# Editing an antibody Fv against a 4,5-dioxygenase

The target is a 4,5-dioxygenase, or possibly one domain of it. Its binding site spans strands and the neighbouring loops and helices, mixing nonpolar patches with arginines and histidines.

Target sequence: MNTNTDIAGFHAHIYFDTASREAAARVREGLGAKFDVRLGRWHEQPVGPHPKSMYQVAFLPHQFGEVVPWLMVNREGLDILVHPETGDDVKDHTDNSLWLGEKLPLNIEFLQRLKTI

Starting Fv: VH: EVQLVQSGAEVKKPGASVKVSCKASGYTFTSHFMHWVRQAPGQGLEWIGGIDPKYGYTKYRRKFQGRVTMTADTSTSTVYMELSSLRSEDTAVYYCTRSDKGHIKHVFAYWGQGTLVTVSS VL: DVQVTQSPSSLSASVGDRVTITCRSSQSLLYEEDDIEASWYLHKPGKAPQLLIYGDDDRASGVPDRFSGSGSGTDFTLTISSLQPEDFATYYCLQEGDFHSTFGQGTKVEIK

This is the structural model for those sequences.
């Protein structure tokens, strides 16, 4: 079966602030211990389209059904963006996105500017 | 002992297709992705793509998208790479290689012996 | 796709020399560049490539201490502290993002 259509994998962005950083660390440790995922570095300041501190987790399509449910029940109240990598960053952060917790205001204009470069 | 054994050399004409095999042993075949890398004469190494033999998930470098197909046969522990619409610049040694670290990372620790594919007009 | 350039493309050196090879992306994805990792391979004619360094600076099993890796972002370096006769070969970096990887064009290290 060829599954190579439009999804290279998924990112989860675990958002936090000073008060919730320890929760974000526990979630990160749990992800690394339970799954073979790629943990990105801590961004203590907003970067790219992201409105607050976060770190990124990259995982493959076949891991979606294990990683995302684990995050649903273990996120400790943190807001999390999950999106595919399809090659269209704007759609992936808007129409194609999934939010756990509250949807945060992403800087979509930033992504639109990158798309034209 | 991890071993990757590839099929023998091939000579093809432009416009044809070639299918190279890579038989794996010494580990659980479905536990790791298999990748393909080539080297044309006088050129460097070039990653072509990879396949997850458990789920059939494939990922190809953009320049090969549409011309390459990777498949896996779990009953024989063999992956295949088929390259179609061959051109003279596709002449290369083709390697299968297995990552050593997790299934998402590309740490190519184990390599097949290589398969020479020659495309001559 | 991202282009990866090694410098130099070739060099001549003597046994005992210190050799430094760099590996750079032709593009920088500003908010994603810290997630790129590099690995380094040695390749001799008629043989399969051999993994030397992964995760930017970790030596693969059985690789001598004279090989070291460093760097971050999109700029990485392989250093051979004291070149040995068996080290004359072509060296490749592989820059790995989350779902893509790209080899540099290679650096041929030749005996002077």
């Amino acid at each position: 079966m060829n599954t190579n259509t439009d999804i290279a994998g998924f990112h989860a962005h675990i958002y936090f602030d000073t008060a919730s950083r320890e929760a974000a660390a526990r979630v990160r440790e749990g992800l690394g211990a339970k799954f073979d995922v790629r943990l990105g570095r801590w961004h203590e300041q907003p970067v790219g389209p992201h409105p607050k501190s976060m770190y990124q987790v990259a995982f493959l399509p076949h891991q979606f059904g294990e990683v995302v449910p684990w995050l649903m029940v273990n996120r400790e109240g943190l807001d999390i963006l999950v999106h595919p990598e399809t090659g269209d960053d704007v759609k992936d952060h808007t129409d194609n996105s999934l939010w756990l917790g509250e949807k945060l205001p992403l800087n979509i204009e930033f992504l639109q500017r990158l798309k034209t470069i | 002992e991890v071993q990757l054994v590839q099929s023998g050399a091939e000579v093809k004409k432009p416009g044809a297709s070639v299918k190279v095999s890579c038989k794996a042993s010494g580990y659980t075949f479905t536990s790791h992705f298999m990748h393909w890398v080539r080297q044309a004469p006088g050129q460097g190494l070039e990653w072509i793509g990879g396949i997850d033999p458990k789920y059939g998930y494939t990922k190809y470098r953009r320049k090969f998208q549409g011309r390459v197909t990777m498949t896996a046969d779990t009953s024989t522990s063999t992956v295949y790479m088929e390259l179609s619409s061959l051109r003279s610049e596709d002449t290369a040694v083709y390697y299968c290689t297995r990552s050593d670290k997790g299934h998402i990372k590309h740490v190519f620790a184990y390599w097949g012996q290589g398969t020479l594919v020659t495309v001559s007009s | 796709d991202v282009q990866v350039t090694q410098s130099p493309s070739s060099l001549s050196a003597s046994v005992g020399d210190r050799v430094t090879i760099t590996c750079r992306s032709s593009q920088s994805l500003l908010y994603e560049e810290d997630d790129i990792e590099a690995s380094w391979y040695l390749h001799k004619p008629g043989k399969a490539p051999q993994l030397l360094i992964y995760g930017d600076d970790d030596r693969a099993s059985g690789v001598p201490d004279r090989f070291s890796g460093s760097g971050s972002g999109t700029d990485f370096t392989l250093t051979i502290s004291s070149l040995q006769p068996e080290d004359f070969a072509t060296y490749y970096c592989l820059q790995e993002g989350d779902f893509h990887s790209t080899f540099g064009q290679g650096t041929k290290v030749e005996i002077k």

All structures are computed rather than measured, as is every verdict on whether an edit strengthens, weakens or preserves binding. Numbering runs sequentially along each chain, not by an antibody scheme. The starting Fv serves as the current lead until a mutant beats it.

## Light-chain Gly97 to Glu and Phe99 to Val

This pair is flagged as probably far looser than the current lead. In CDR-L3, Gly97 only grazes target Arg38, while Phe99 covers target Ala8 through His11, Ala58 and Glu85. The mutant cannot be placed reliably. Lost ring packing or crowding at the former glycine could be responsible.

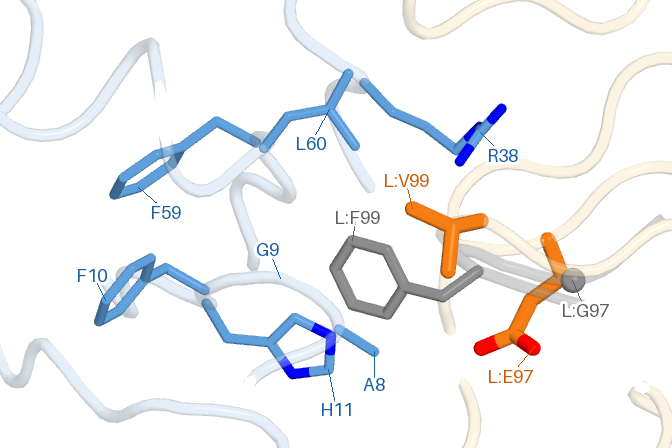
Light-chain Gly97 to Glu and Phe99 to Val, with old side chains gray, new ones orange, and target residues including Phe10, His11 and Arg38 blue. Dashes in these pictures mark polar contacts in a single prediction; only those that persist from model to model count as bonds in the text.

## Light-chain Asp35 to Glu

Following this edit, the target is expected to be bound about as well as by the current lead. The longer CDR-L1 side chain trades a hydrogen bond to the target's Arg41 backbone for one to His43, and rests against Gly40 and Gln56. The exchange seems even, and Asp stays.

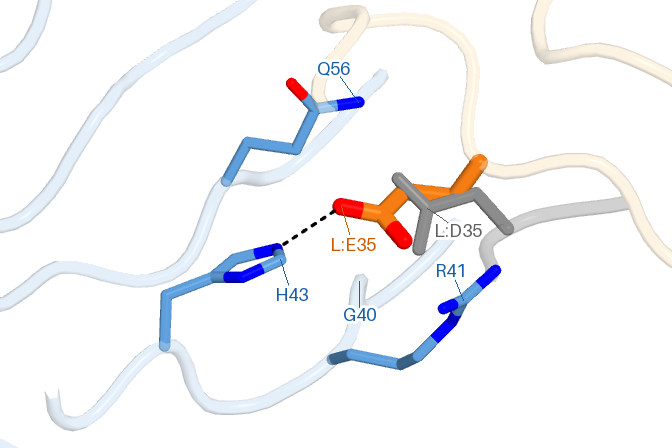
Light-chain Asp35 to Glu beside target Gly40, Arg41, His43 and Gln56.

## Light-chain Phe99 to Tyr

This substitution reduces predicted affinity. No dependable pose emerges, but Tyr adds only a hydroxyl, suggesting that the ring's seat on the target's Ala8 to His11 strand poorly tolerates extra bulk or polarity.

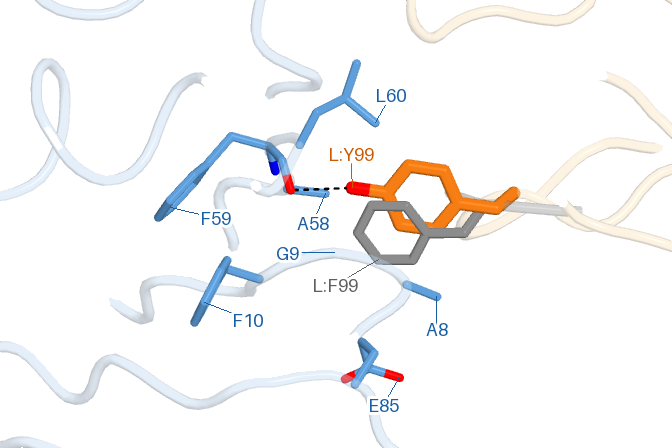
Light-chain Phe99 to Tyr near target Ala8, Phe10, Ala58 and Glu85.

## Heavy-chain Ile104 to Ala and light-chain Phe99 to Leu

With these edits in place, the binder is predicted to underperform the current lead. Ile104 in CDR-H3 lies against target Arg38, Ala58, Phe59 and Leu60, whereas Ala reaches only Arg38. Light-chain Leu99 retains only target Glu85. Both edits shed nonpolar packing, so neither can be blamed alone.

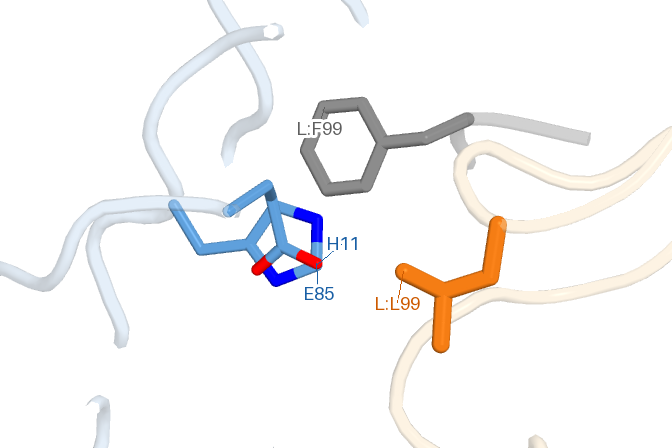
Light-chain Phe99 to Leu near target His11 and Glu85, with the old binder overlaid on the new pose.

## Light-chain Ile36 to Leu and Glu96 to Lys

Relative to the current lead, modelled binding deteriorates. Glu96 makes a salt bridge and a backbone hydrogen bond with target Arg38, which Ile36 just brushes. Neither replacement holds a steady contact. Repulsion between Lys and the arginine is plausible, though the pairing leaves that unproven.

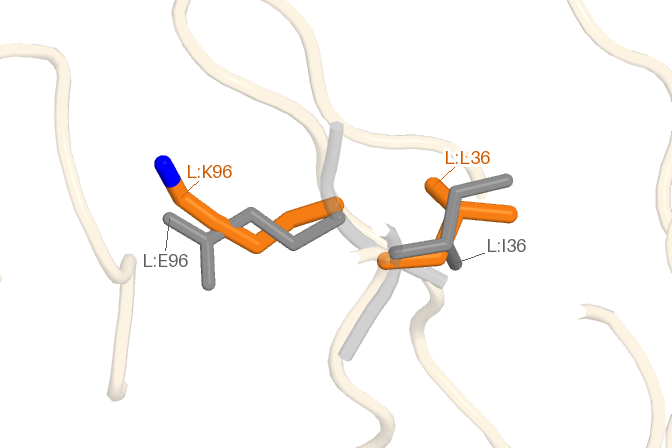
Light-chain Ile36 to Leu and Glu96 to Lys, with no target residue near enough to draw.

## Heavy-chain Tyr55 to Phe

This edit is flagged as probably indistinguishable from the current lead. Either ring at this CDR-H2 position leans on target His62, so the hydroxyl appears dispensable. The edit is not kept.

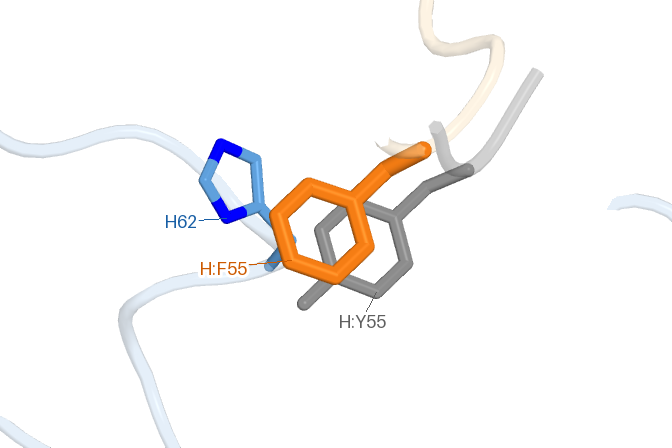
Heavy-chain Tyr55 to Phe beside target His62.

## Heavy-chain Tyr57 to Ile

Following this edit, the target is expected to be bound less well. Tyr57, also in CDR-H2, hydrogen-bonds to the target's Ala8 backbone and rests on Pro61. Ile touches target His62 instead, probably lacking the reach to replace the ring.

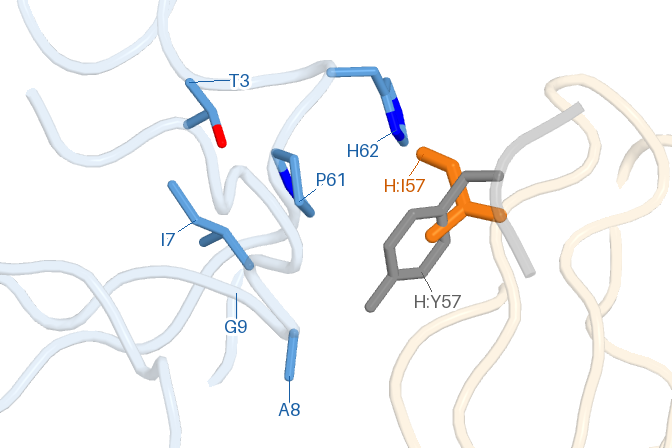
Heavy-chain Tyr57 to Ile near target Ala8, Pro61 and His62.

## Heavy-chain Gly102 to His and light-chain Asp98 to Glu

These substitutions sharply reduce predicted affinity. Gly102 in CDR-H3 only skims target Asp36. Asp98 in CDR-L3 is closely engaged, hydrogen-bonding to target His11 and Gln56, touching Ala58 and forming a salt bridge with Arg38. A longer acid might misalign that network, but the mutant has no reliable pose, and replacing the flexible glycine could also hurt.

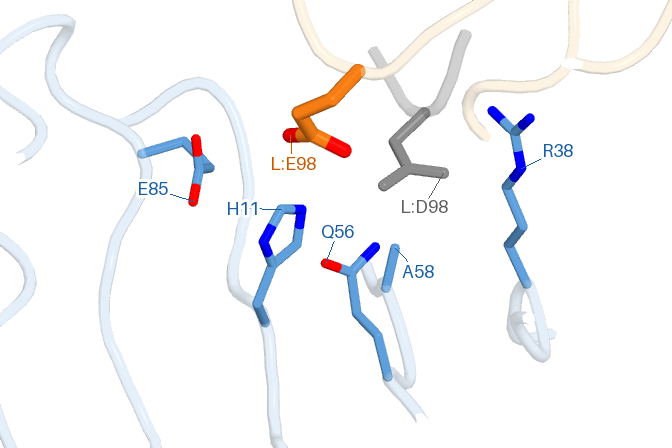
Light-chain Asp98 to Glu among target His11, Arg38, Gln56 and Ala58.

## Light-chain Asp98 to Gln

With Gln in place, the binder is predicted to underperform the current lead. Its placement is uncertain. Gln is longer than Asp and uncharged, so it probably fits less well between target His11, Gln56 and the positive Arg38.

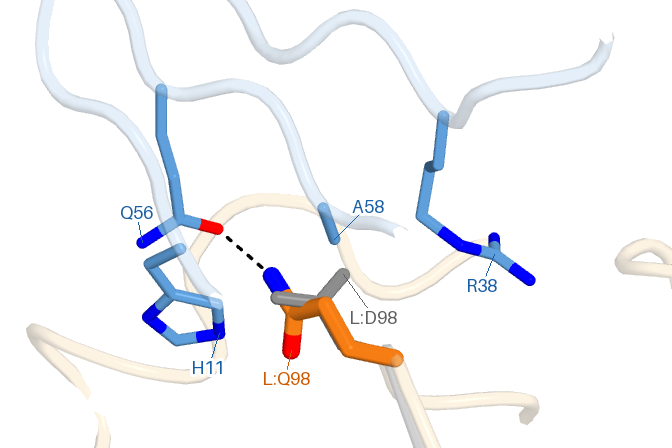
Light-chain Asp98 to Gln among target His11, Arg38, Gln56 and Ala58.

## Light-chain Phe99 to Lys

Relative to the current lead, computed binding deteriorates. The mutant finds no convincing pose. A flexible, charged chain seems a poor replacement for a flat ring over target Ala8 through His11, even with the target's acidic Glu85 nearby.

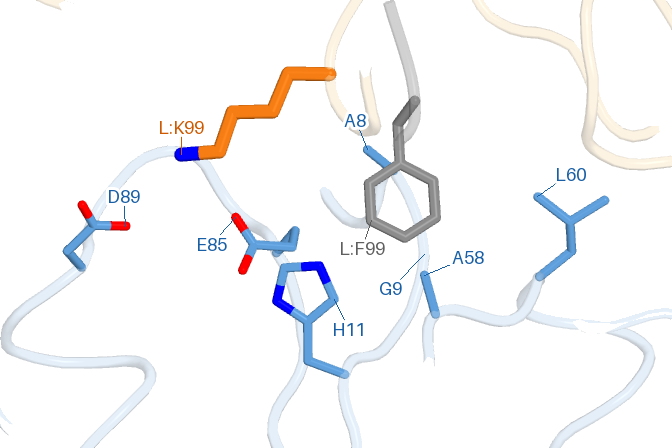
Light-chain Phe99 to Lys, overlaid on the earlier pose, near target Ala8, His11 and Glu85.

## Heavy-chain Tyr55 to Asp

This edit is flagged as probably tighter, and the mutant becomes the current lead. Asp55 hardly reaches target His62, where the ring used to rest. Heavy-chain Asp52 and Tyr57 now pack against that histidine, although Tyr57 loses its hydrogen bond to target Ala8. Removing the ring may let its neighbours settle closer.

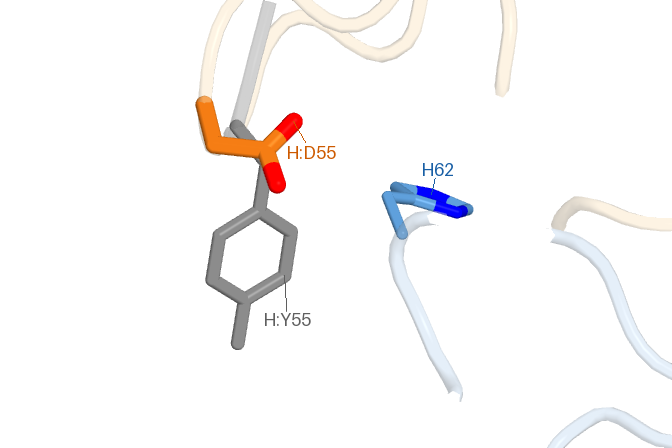
Heavy-chain Tyr55 to Asp beside target His62, with the old binder overlaid on the new pose.

## Heavy-chain Phe33 to Asn

Following this edit, the target is expected to be held more weakly than by the current lead. Phe33 in CDR-H1 covers target Leu60 and His62, while Asn makes no lasting contact. A small amide presumably cannot shield the leucine as a ring does.

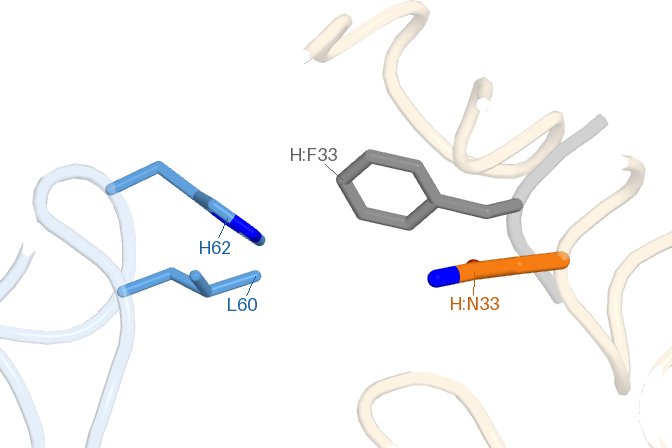
Heavy-chain Phe33 to Asn near target Leu60 and His62.

## Heavy-chain Asp55 to Lys and light-chain Glu32 to His

Together these substitutions are about neutral for predicted affinity, and neither is kept. Lys55 reaches across target His62 and forms a salt bridge with Glu66. In CDR-L1, His32 loses the backbone hydrogen bond that Glu32 makes to target Arg41. Gain and loss may cancel, or both may be minor.

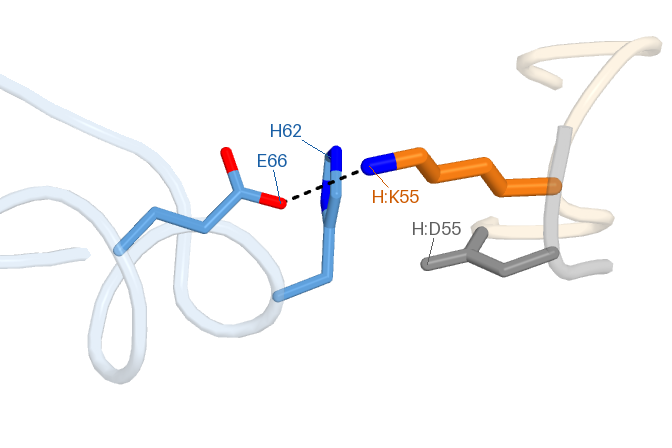
Heavy-chain Asp55 to Lys beside target His62 and Glu66.

## Heavy-chain Tyr57 to His and light-chain Asp98 to Glu

With both in place, the binder is predicted to fall far short of the current lead. No trustworthy pose remains. The edits alter the ring lying on target Pro61 and His62 and the acid linking target His11, Arg38 and Gln56. Both mutants carrying light-chain Glu98 fare very poorly, which casts suspicion on it without isolating it.

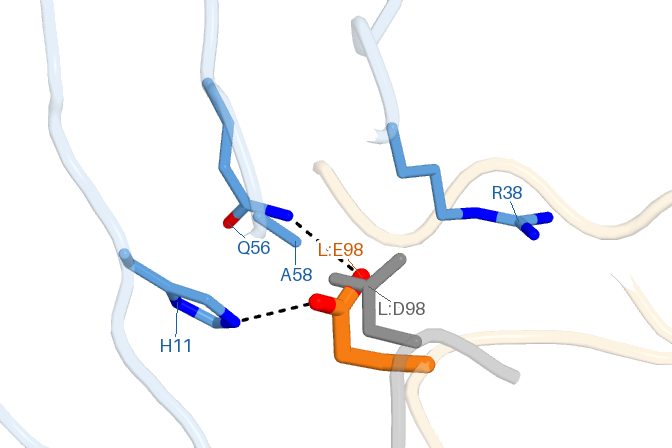
Light-chain Asp98 to Glu near target His11, Arg38, Gln56 and Ala58.

## Light-chain Glu33 to Leu and Glu96 to Gln

Relative to the current lead, modelled binding improves, and both edits carry forward. In CDR-L1, Glu33 hydrogen-bonds to target His50. Leu instead nestles against target His43 and Val47, keeping the backbone hydrogen bond to Gln56. Gln96 gives up the salt bridge and backbone hydrogen bond to target Arg38. New nonpolar packing may outweigh that loss, but neither edit is tested alone.

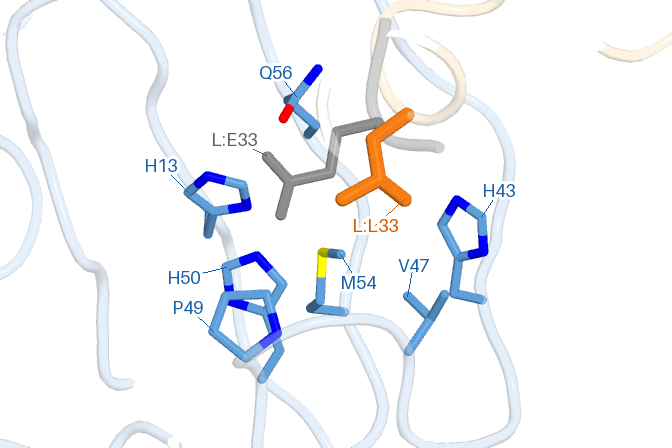
Light-chain Glu33 to Leu among target His43, Val47, His50 and Gln56.

## Heavy-chain Ile104 to His and light-chain Leu30 to Gly

This pair is flagged as probably far looser than the current lead. Ile104 sits against target Arg38 and Ala58 through Leu60, and Leu30 in CDR-L1 against target Pro49, Asp89, Leu111 and Leu114. The mutant cannot be placed with confidence. His is more polar and Gly has no side chain, so both nonpolar anchors may be lost.

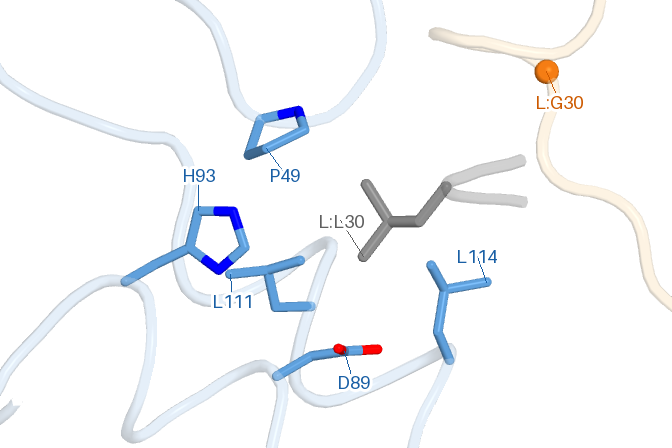
Light-chain Leu30 to Gly, overlaid on the earlier pose, near target Pro49, Asp89, Leu111 and Leu114.

## Light-chain Asp35 to Glu, revisited

Following this edit, the target is now expected to be bound less well. In the current lead, Asp35 forms salt bridges with target Arg38 and Arg41. Glu keeps only the Arg41 bridge and swaps a hydrogen bond to that residue's backbone for one to target His43. Asp seems to have more to lose here, which could explain why a previously neutral edit now costs.

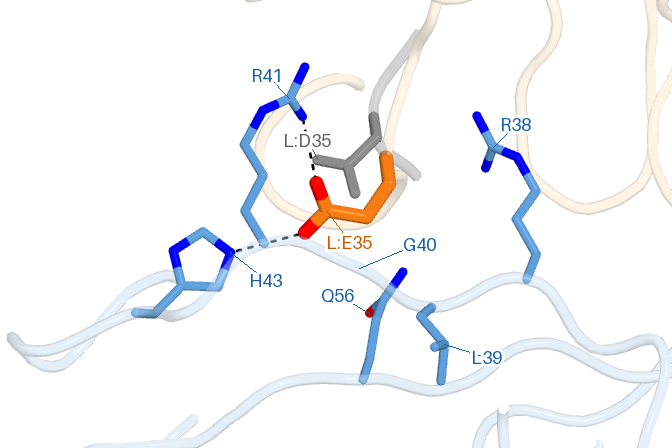
Light-chain Asp35 to Glu beside target Arg38, Arg41, His43 and Gln56.

## The best design and what the target favors

The best design carries heavy-chain Tyr55 to Asp with light-chain Glu33 to Leu and Glu96 to Gln. Its predicted binding is far better than the starting Fv's, with moderate confidence in the modelled interface.

Final Fv: VH: EVQLVQSGAEVKKPGASVKVSCKASGYTFTSHFMHWVRQAPGQGLEWIGGIDPKDGYTKYRRKFQGRVTMTADTSTSTVYMELSSLRSEDTAVYYCTRSDKGHIKHVFAYWGQGTLVTVSS VL: DVQVTQSPSSLSASVGDRVTITCRSSQSLLYELDDIEASWYLHKPGKAPQLLIYGDDDRASGVPDRFSGSGSGTDFTLTISSLQPEDFATYYCLQQGDFHSTFGQGTKVEIK

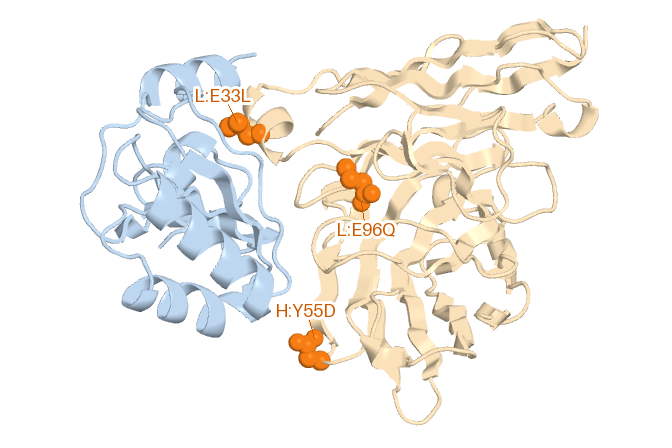
The final complex, with the target pale blue, the binder pale orange and side chains that differ from the start as orange spheres.

On the light chain, the predictions favor Phe99 against the target's Ala8 to His11 strand, and short acids at 35 and 98 around target Arg38. They also favor Leu33 paired with Gln96, so position 96 need not be acidic. Light-chain Leu30 and heavy-chain Ile104 look like nonpolar anchors, though that evidence comes from paired edits.

On the heavy chain, the predictions favor aromatic Phe33 and Tyr57 around target Leu60 to His62. Position 55 does better with Asp than with a ring, but Lys is tolerated in a paired edit, so negative charge may not be the reason.

The changes they argue against are replacing light-chain Phe99, even with Tyr, lengthening the two short acids, and trading the packing residues for smaller or more polar ones. Lys at light-chain 96, beside target Arg38, is also suspect.